# A nanobody against a molybdopterin synthase sulfur carrier subunit

The binder covers a largely hydrophobic patch of strands and loops on the molybdopterin synthase sulfur carrier subunit from Planctomycetota. Its CDR2 pairs backbone to backbone with one target loop, while its CDR3 lies alongside, reaching the end of a helix. All structures and binding effects described here are computed, not measured.

Target sequence: MKVRVLFFASVADAAGTRSLDAELGNRATVADLRRKLEKDRPRLAGRLGKCAAAVNTVVVSPARALADGDEVAFLPPVSGGAE

Starting nanobody: DVQLVESGGGLVQPGGSLRLSCAASGRTSSIVATGWFRQAPGKEREFVVAILSSLPGKDAVSLEGRFTISRDNAKNTVYLQINSLRPEDTAVYYCASTTRLDVEEVFDPSGWDYWGQGTLVTVSS

Co-folded model of the target and the binder:
Amino acid sequence: MKVRVLFFASVADAAGTRSLDAELGNRATVADLRRKLEKDRPRLAGRLGKCAAAVNTVVVSPARALADGDEVAFLPPVSGGAE
Amino acid sequence: DVQLVESGGGLVQPGGSLRLSCAASGRTSSIVATGWFRQAPGKEREFVVAILSSLPGKDAVSLEGRFTISRDNAKNTVYLQINSLRPEDTAVYYCASTTRLDVEEVFDPSGWDYWGQGTLVTVSS
Repeated sequence: MKVRVLFFASVADAAGTRSLDAELGNRATVADLRRKLEKDRPRLAGRLGKCAAAVNTVVVSPARALADGDEVAFLPPVSGGAE
Repeated sequence: DVQLVESGGGLVQPGGSLRLSCAASGRTSSIVATGWFRQAPGKEREFVVAILSSLPGKDAVSLEGRFTISRDNAKNTVYLQINSLRPEDTAVYYCASTTRLDVEEVFDPSGWDYWGQGTLVTVSS
């Protein structure tokens, strides 16, 4: 399946982009996506586990199963207003 | 400060539907998420769903086929549509909002900064 990933604040800086597309196996979860991204992009290592996640704007747990075409946002715990 | 006002609760028959509203006022520009908790009789307050307030994306998302959360940013209002109501859905429903999301606290009431007073949903048995 293919999902779109959005990065915000310091996580976007570490990723070097605000968005990318990721390919995942069927039944992949948000946690699986996090692990793949950290493996594929060493500057993200250790950063995505600290982020809250949202799928299609809805806040979700890392166990949330993903579907093709989902938009996954990683939001660091930085307070202080909207991005 | 942020004030949250819930509305839309009431007595309904099983299989019915309700739309709960959460209208926000005050210093809402710092709010990053708004969501719903519920507390059934004799139980702890539990997380239901939350939606991001300020990011582009879908304005309505269905959950498990019975719950749909939506937002209207022009009105600073978030809605919870509950379909196919069951007696187990009987609870006080609380709107909550937060200025930050903490991955370890977001599903816990302690992770949320602002609360409404709650709106009662009763599904007759």

Residues are numbered sequentially along each chain, not by an antibody scheme. Every mutation is in the binder, and each variant is compared with the working design, the best so far.

1. S54L replaces a CDR2 serine that touches the target's A82. When it is modeled, the stability of the complex is about the same. Leucine reaches the target's L75, and the binder's E64 gains a salt bridge to the target's R64, but the binder's K58 loses its contacts. Gains and losses may cancel, and the serine stays.

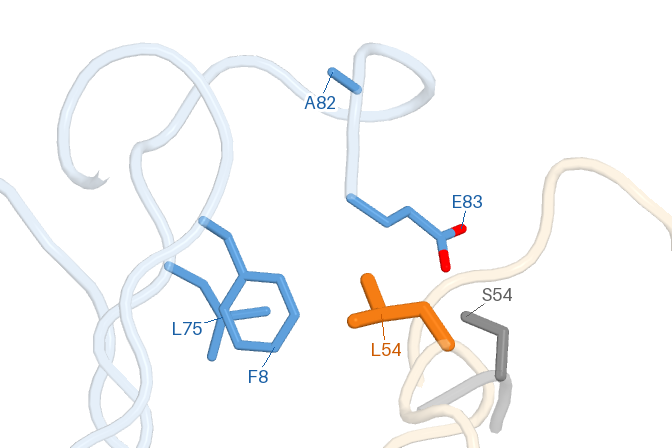
S54L near the target's L75 and A82, with the old side chain gray, the new one orange and target residues blue. The close-ups each come from a single predicted structure, whose polar contacts are dashed; the text counts only contacts that most of the models share.

2. S29R, L55P and V103F come together. On the target, the serine grazes G81 and A82, the leucine rests on F8, and the valine lies against K50, C51 and A52. When they enter the working design, predicted binding is greatly weakened. No reliable pose emerges, and no single mutation can be blamed.

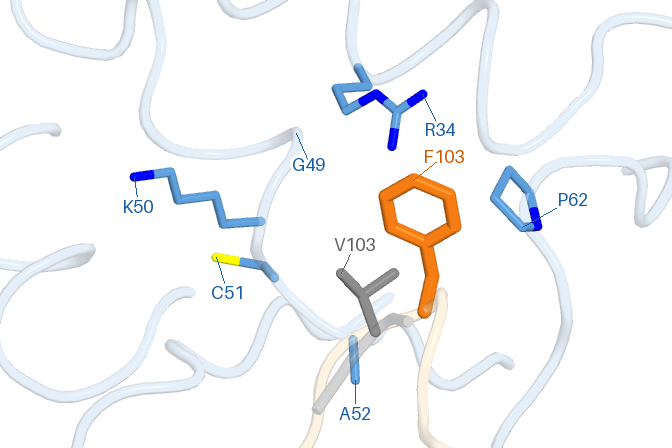
V103F beside the target's K50, C51 and A52.

3. L55V shortens the CDR2 side chain resting on the target's F8. With it, predicted affinity rises, and the variant becomes the working design. Valine touches the same ring, so the contacts do not explain the gain; its more restricted side chain may suit the loop.

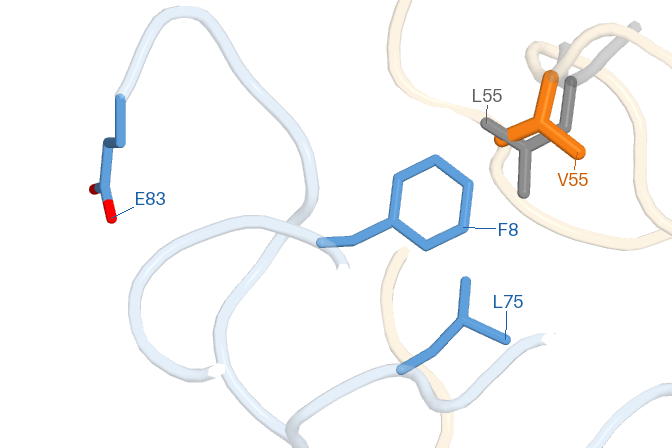
L55V near the target's F8 and L75.

4. L101F enlarges a CDR3 residue that sits against the target's A52. After this mutation, predicted affinity is lower. The ring adds the target's V59 and L75, but the binder's V103 loses its contact with A52. The extra bulk probably displaces its neighbor, so more contact need not mean a better fit.

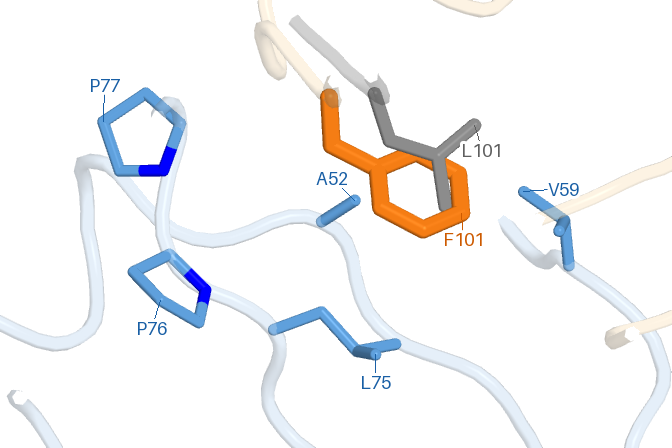
L101F among the target's A52, V59 and L75.

5. V32T and V106Y replace valines that brush the target's G80 and V59, respectively, while R100L removes a hydrogen bond to the backbone of the target's P77. The set is predicted to be strongly affinity-reducing. Threonine skims the target's L75, leucine meets V78, and tyrosine lies on V59 and bonds to the S61 backbone. The binder's F107, however, loses all its contacts, a plausible cost that cannot be assigned to one mutation.

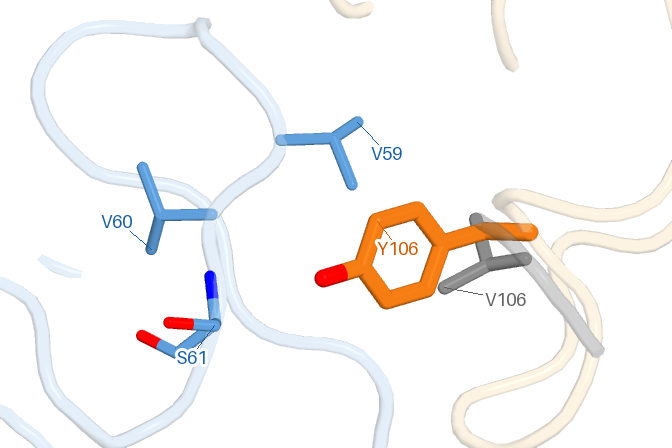
V106Y beside the target's V59, V60 and S61.

6. V103P alters the CDR3 residue lying against the target's K50, C51 and A52. Under this mutation, predicted binding is better, and the proline is carried forward. It keeps K50 and C51 but gives up A52. Because proline restricts the backbone, it may hold the loop in a shape that already fits.

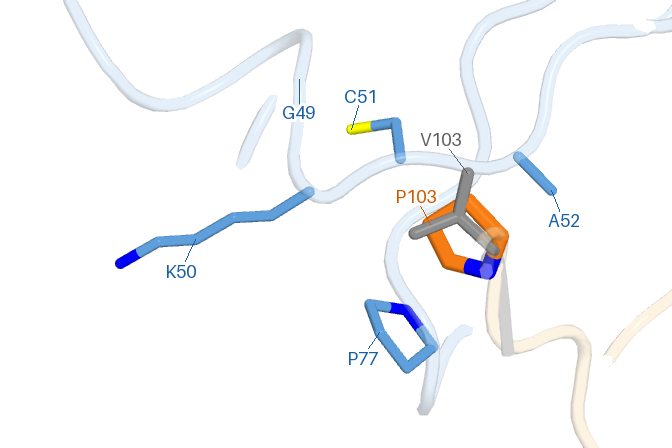
V103P beside the target's K50, C51 and A52.

7. F107L removes a CDR3 ring that spans the target's V59, V60 and S61. When it is modeled, the complex is greatly destabilized. Leucine retains only S61, which suggests that this stretch needs the broad, flat face of the ring.

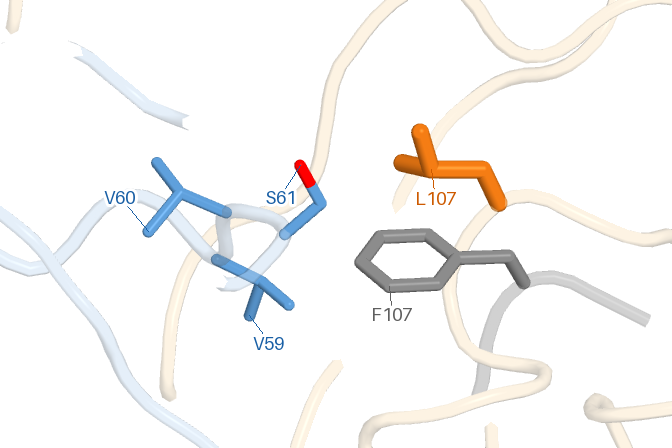
F107L against the target's V59, V60 and S61.

8. P103F puts a large ring where proline meets the target's K50 and C51. When it is introduced into the working design, predicted binding is much weakened. Only the K50 contact remains. The site probably lacks room for phenylalanine, and the loop also loses proline's restraint.

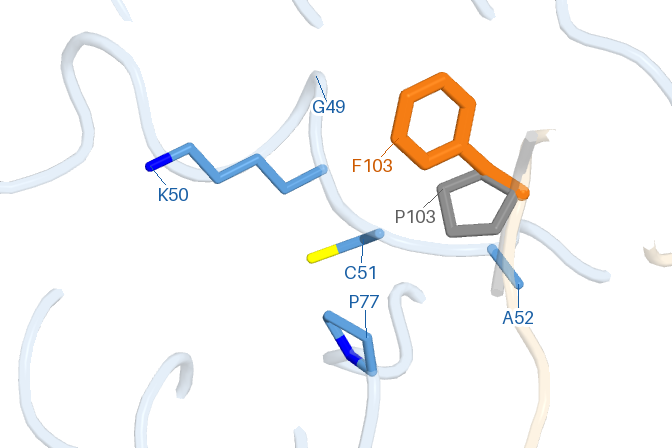
P103F near the target's K50 and C51.

9. F107Y adds a hydroxyl to the ring covering the target's V59, V60 and S61. With it, predicted affinity falls steeply. The model finds no convincing pose, so contacts offer no explanation. The hydroxyl may be crowded or lack a hydrogen-bond partner; evidently an aromatic ring alone is not enough.

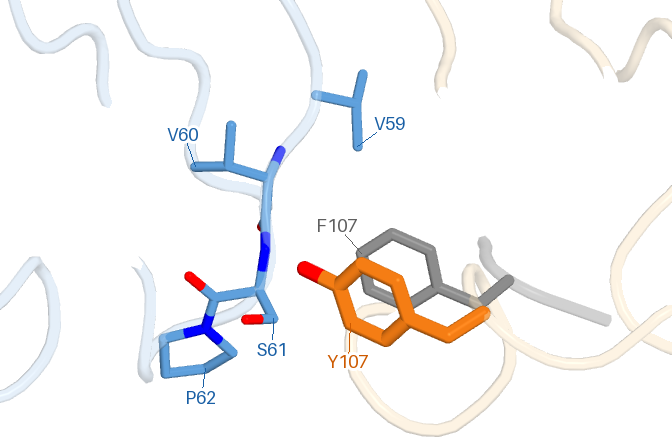
F107Y near the target's V59, V60, S61 and P62.

10. V55L restores the original leucine where valine touches the target's F8. After this reversal, predicted affinity is lower. Leucine also touches F8, so the cause remains unclear, but the preference for valine holds with the binder's P103 in place.

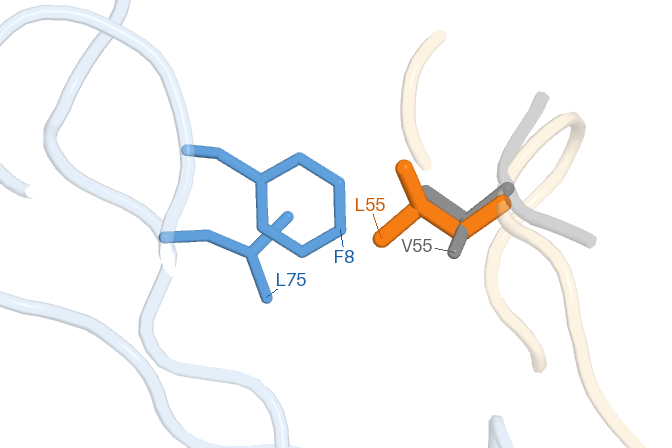
V55L near the target's F8 and L75.

11. A50Y, S54Y and P103D are combined. The alanine touches the target's V59 and shares a backbone hydrogen bond with it, the serine now has no steady partner, and the proline meets the target's K50 and C51. The combination is predicted to be strongly affinity-reducing, and it yields no dependable pose. Tyrosine could crowd the backbone pairing, or aspartate could be costly to bury, but the effects cannot be separated.

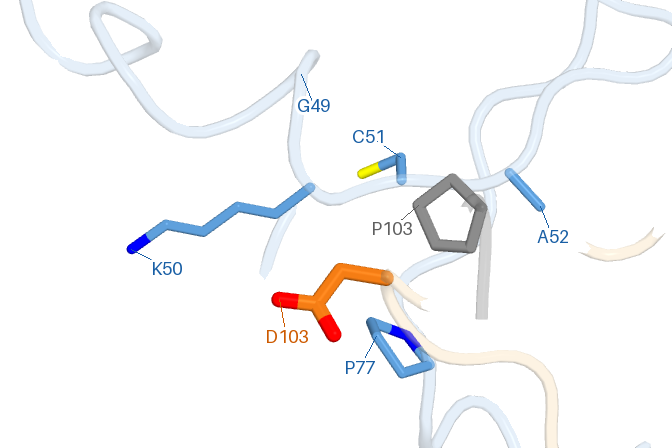
P103D, laid onto the earlier design's pose, near the target's K50 and C51.

12. L101T puts a smaller, polar residue in place of the leucine on the target's A52. Under this mutation, predicted binding is worse. Threonine still touches A52 but offers less nonpolar surface. Since phenylalanine also falls short, the site seems to prefer a medium-sized hydrophobic side chain.

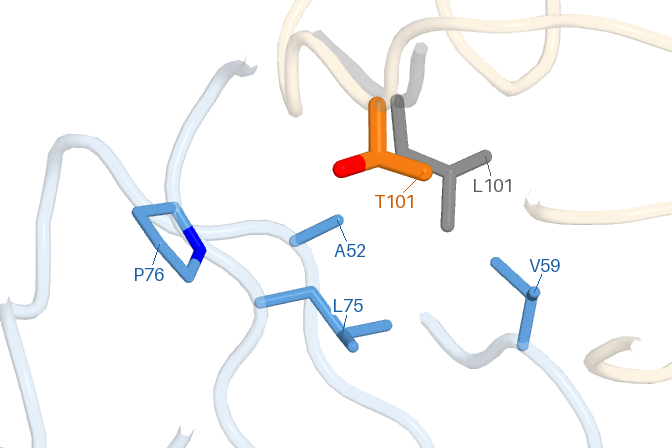
L101T among the target's A52, V59 and L75.

13. V32Y, L52Y and K58R arrive together. The CDR1 valine has no steady contact, the leucine covers the target's A54, T57 and L75, and the lysine touches the target's N56. Both leucine and lysine also make backbone hydrogen bonds with the target's T57. When the three are modeled, the complex is stabilized, and all join the working design.

The pose shifts. The binder's Y32 lies on the target's P76 and V78 and bonds to the P76 backbone, while its Y52 keeps leucine's contacts and adds the target's A73. The binder's S62 gains hydrogen bonds to the target's N56 and T57, but R58 has no steady partner and V55 leaves the target's F8. Wider coverage of nonpolar surface may explain the gain, though this variant cannot divide the credit.

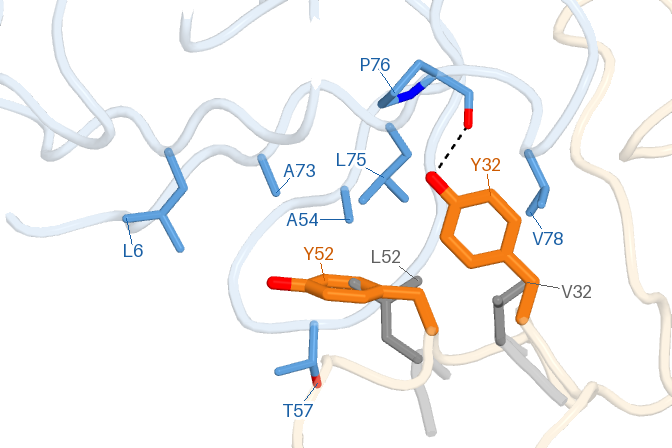
L52Y and V32Y among the target's A54, T57, A73, L75, P76 and V78.

14. P103L replaces the proline against the target's K50 and C51. When it enters the working design, predicted binding is weakened. Leucine leaves both for the target's P62, while the binder's Y52 picks up the target's F8. As with phenylalanine, a longer side chain seems unable to settle where proline does.

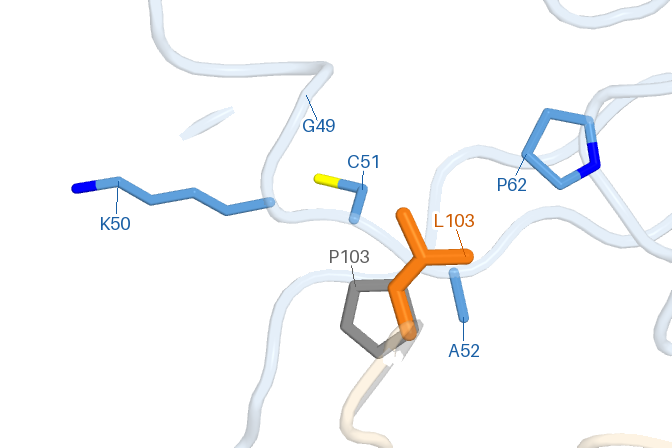
P103L near the target's K50, C51 and P62.

15. I51V trims a side chain on the target's T57 and V58, R100G removes one that now lacks a steady contact, and P103V replaces the proline on the target's K50 and C51. With these, predicted affinity falls sharply. Both valines keep the old contacts, V103 adds the target's A52, and glycine skims P77 and V78. The binder's R58 even gains a salt bridge to the target's E71. Contacts do not explain the loss; gaining a glycine and losing a proline may loosen CDR3.

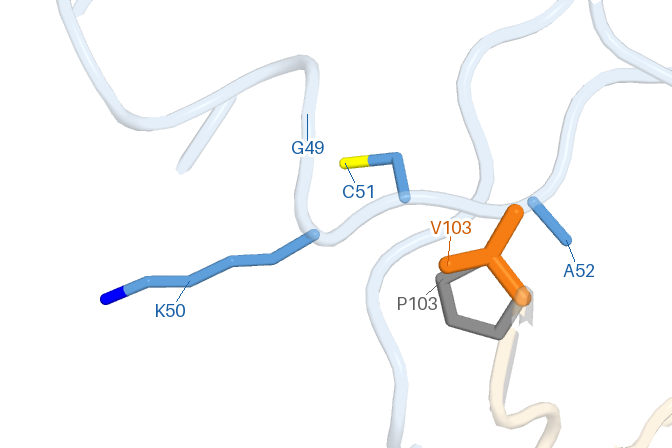
P103V beside the target's K50, C51 and A52.

16. Y52S removes the ring covering the target's A54, T57, A73 and L75. After this mutation, predicted affinity is lower. Serine keeps only the backbone hydrogen bond to T57. The pose shifts, and the binder's V55 moves onto the target's F8, T57 and A73 while its S62 loses its hydrogen bonds. Backbone pairing apparently needs side-chain packing to support it.

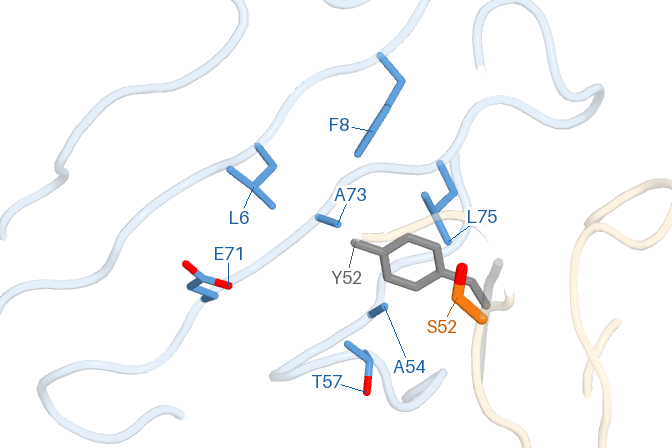
Y52S among the target's A54, T57, A73 and L75.

17. Y52I puts a branched aliphatic side chain in place of that same ring on the target's A54, T57, A73 and L75. It is predicted to be affinity-reducing. Isoleucine keeps the backbone bond and touches the target's V59 and L75, but misses A54 and A73. The pose shifts, and the binder's Y32 stops packing against the target's P76. Tyrosine's reach and shape seem to matter beyond hydrophobicity.

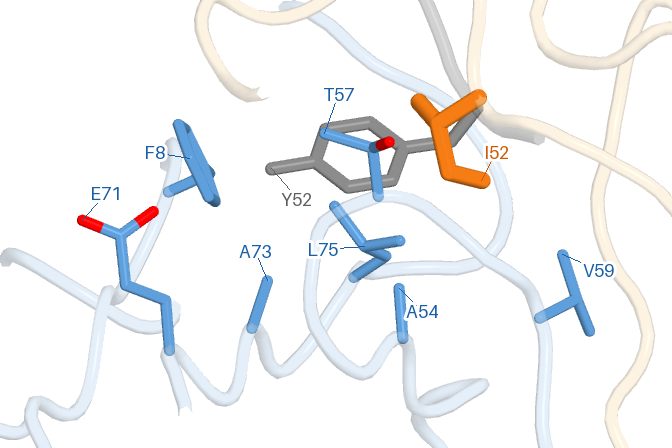
Y52I among the target's A54, T57, V59, A73 and L75.

18. Y32I replaces the tyrosine that lies on the target's P76 and V78 and bonds to the P76 backbone. Under this mutation, predicted binding is far worse. Isoleucine finds no steady contact, much like the original valine, and in the shifted pose the binder's Y52 stops packing against the target's T57 and A73. Y32 probably anchors the orientation in which Y52 fits.

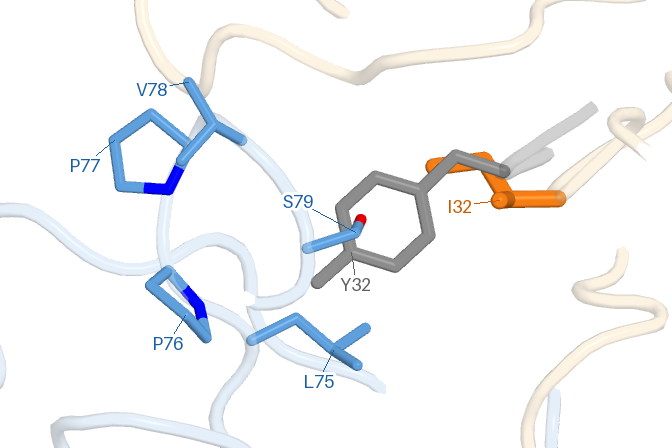
Y32I near the target's P76, P77 and V78.

19. L101P replaces the leucine, which now touches the target's A52 and L75. When it is modeled, the complex is severely destabilized, and no trustworthy pose is found. Proline shortens the side chain and may bend CDR3 unfavorably, although the predictions favor it just two residues away.

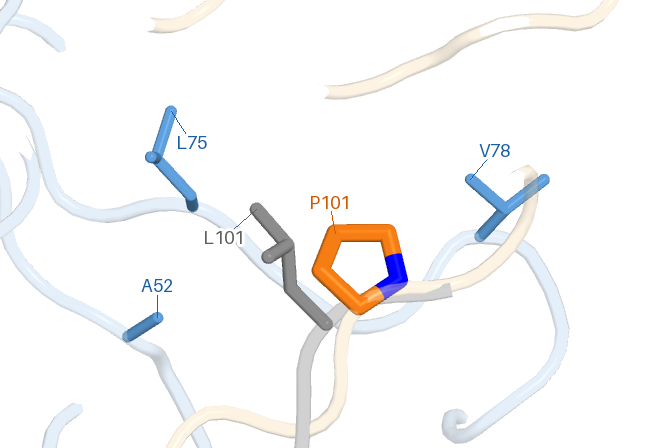
L101P, laid onto the earlier design's pose, near the target's A52, L75 and V78.

The best design overall is variant 13, which carries V32Y, L52Y, L55V, K58R and V103P. It is predicted to bind far better than the starting nanobody, with a confidently modeled interface.

Final sequence: DVQLVESGGGLVQPGGSLRLSCAASGRTSSIYATGWFRQAPGKEREFVVAIYSSVPGRDAVSLEGRFTISRDNAKNTVYLQINSLRPEDTAVYYCASTTRLDPEEVFDPSGWDYWGQGTLVTVSS

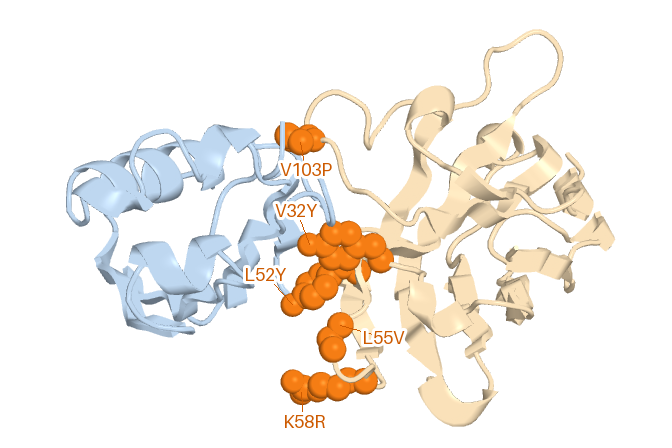
The final complex, with the target pale blue, the binder pale orange and side chains that differ from the start as orange spheres.

On this target, the predictions favor nonpolar side chains of well-matched shape around a backbone pairing, in which the binder's A50 and Y52 hydrogen-bond to the target's V59 and T57. They favor tyrosine at binder position 52, reaching the target's A73 and L75, and tyrosine at 32, supplying both packing and a hydrogen bond at the target's P76. In CDR3 they favor leucine at 101 on the target's A52 and L75, compact proline at 103 on K50 and C51, and phenylalanine at 107 across V59 to S61.

The binder's S62 and E64 add polar contacts from the framework, though neither is mutated here. Valine is preferred to leucine at 55 before the pose shifts, and R58 has no demonstrated benefit of its own.

The predictions argue against shorter side chains at binder positions 32 and 52, bulky ones at 103, phenylalanine, threonine or proline at 101, and even conservative replacements for F107. They also warn against trusting an added contact when a neighboring residue loses its own.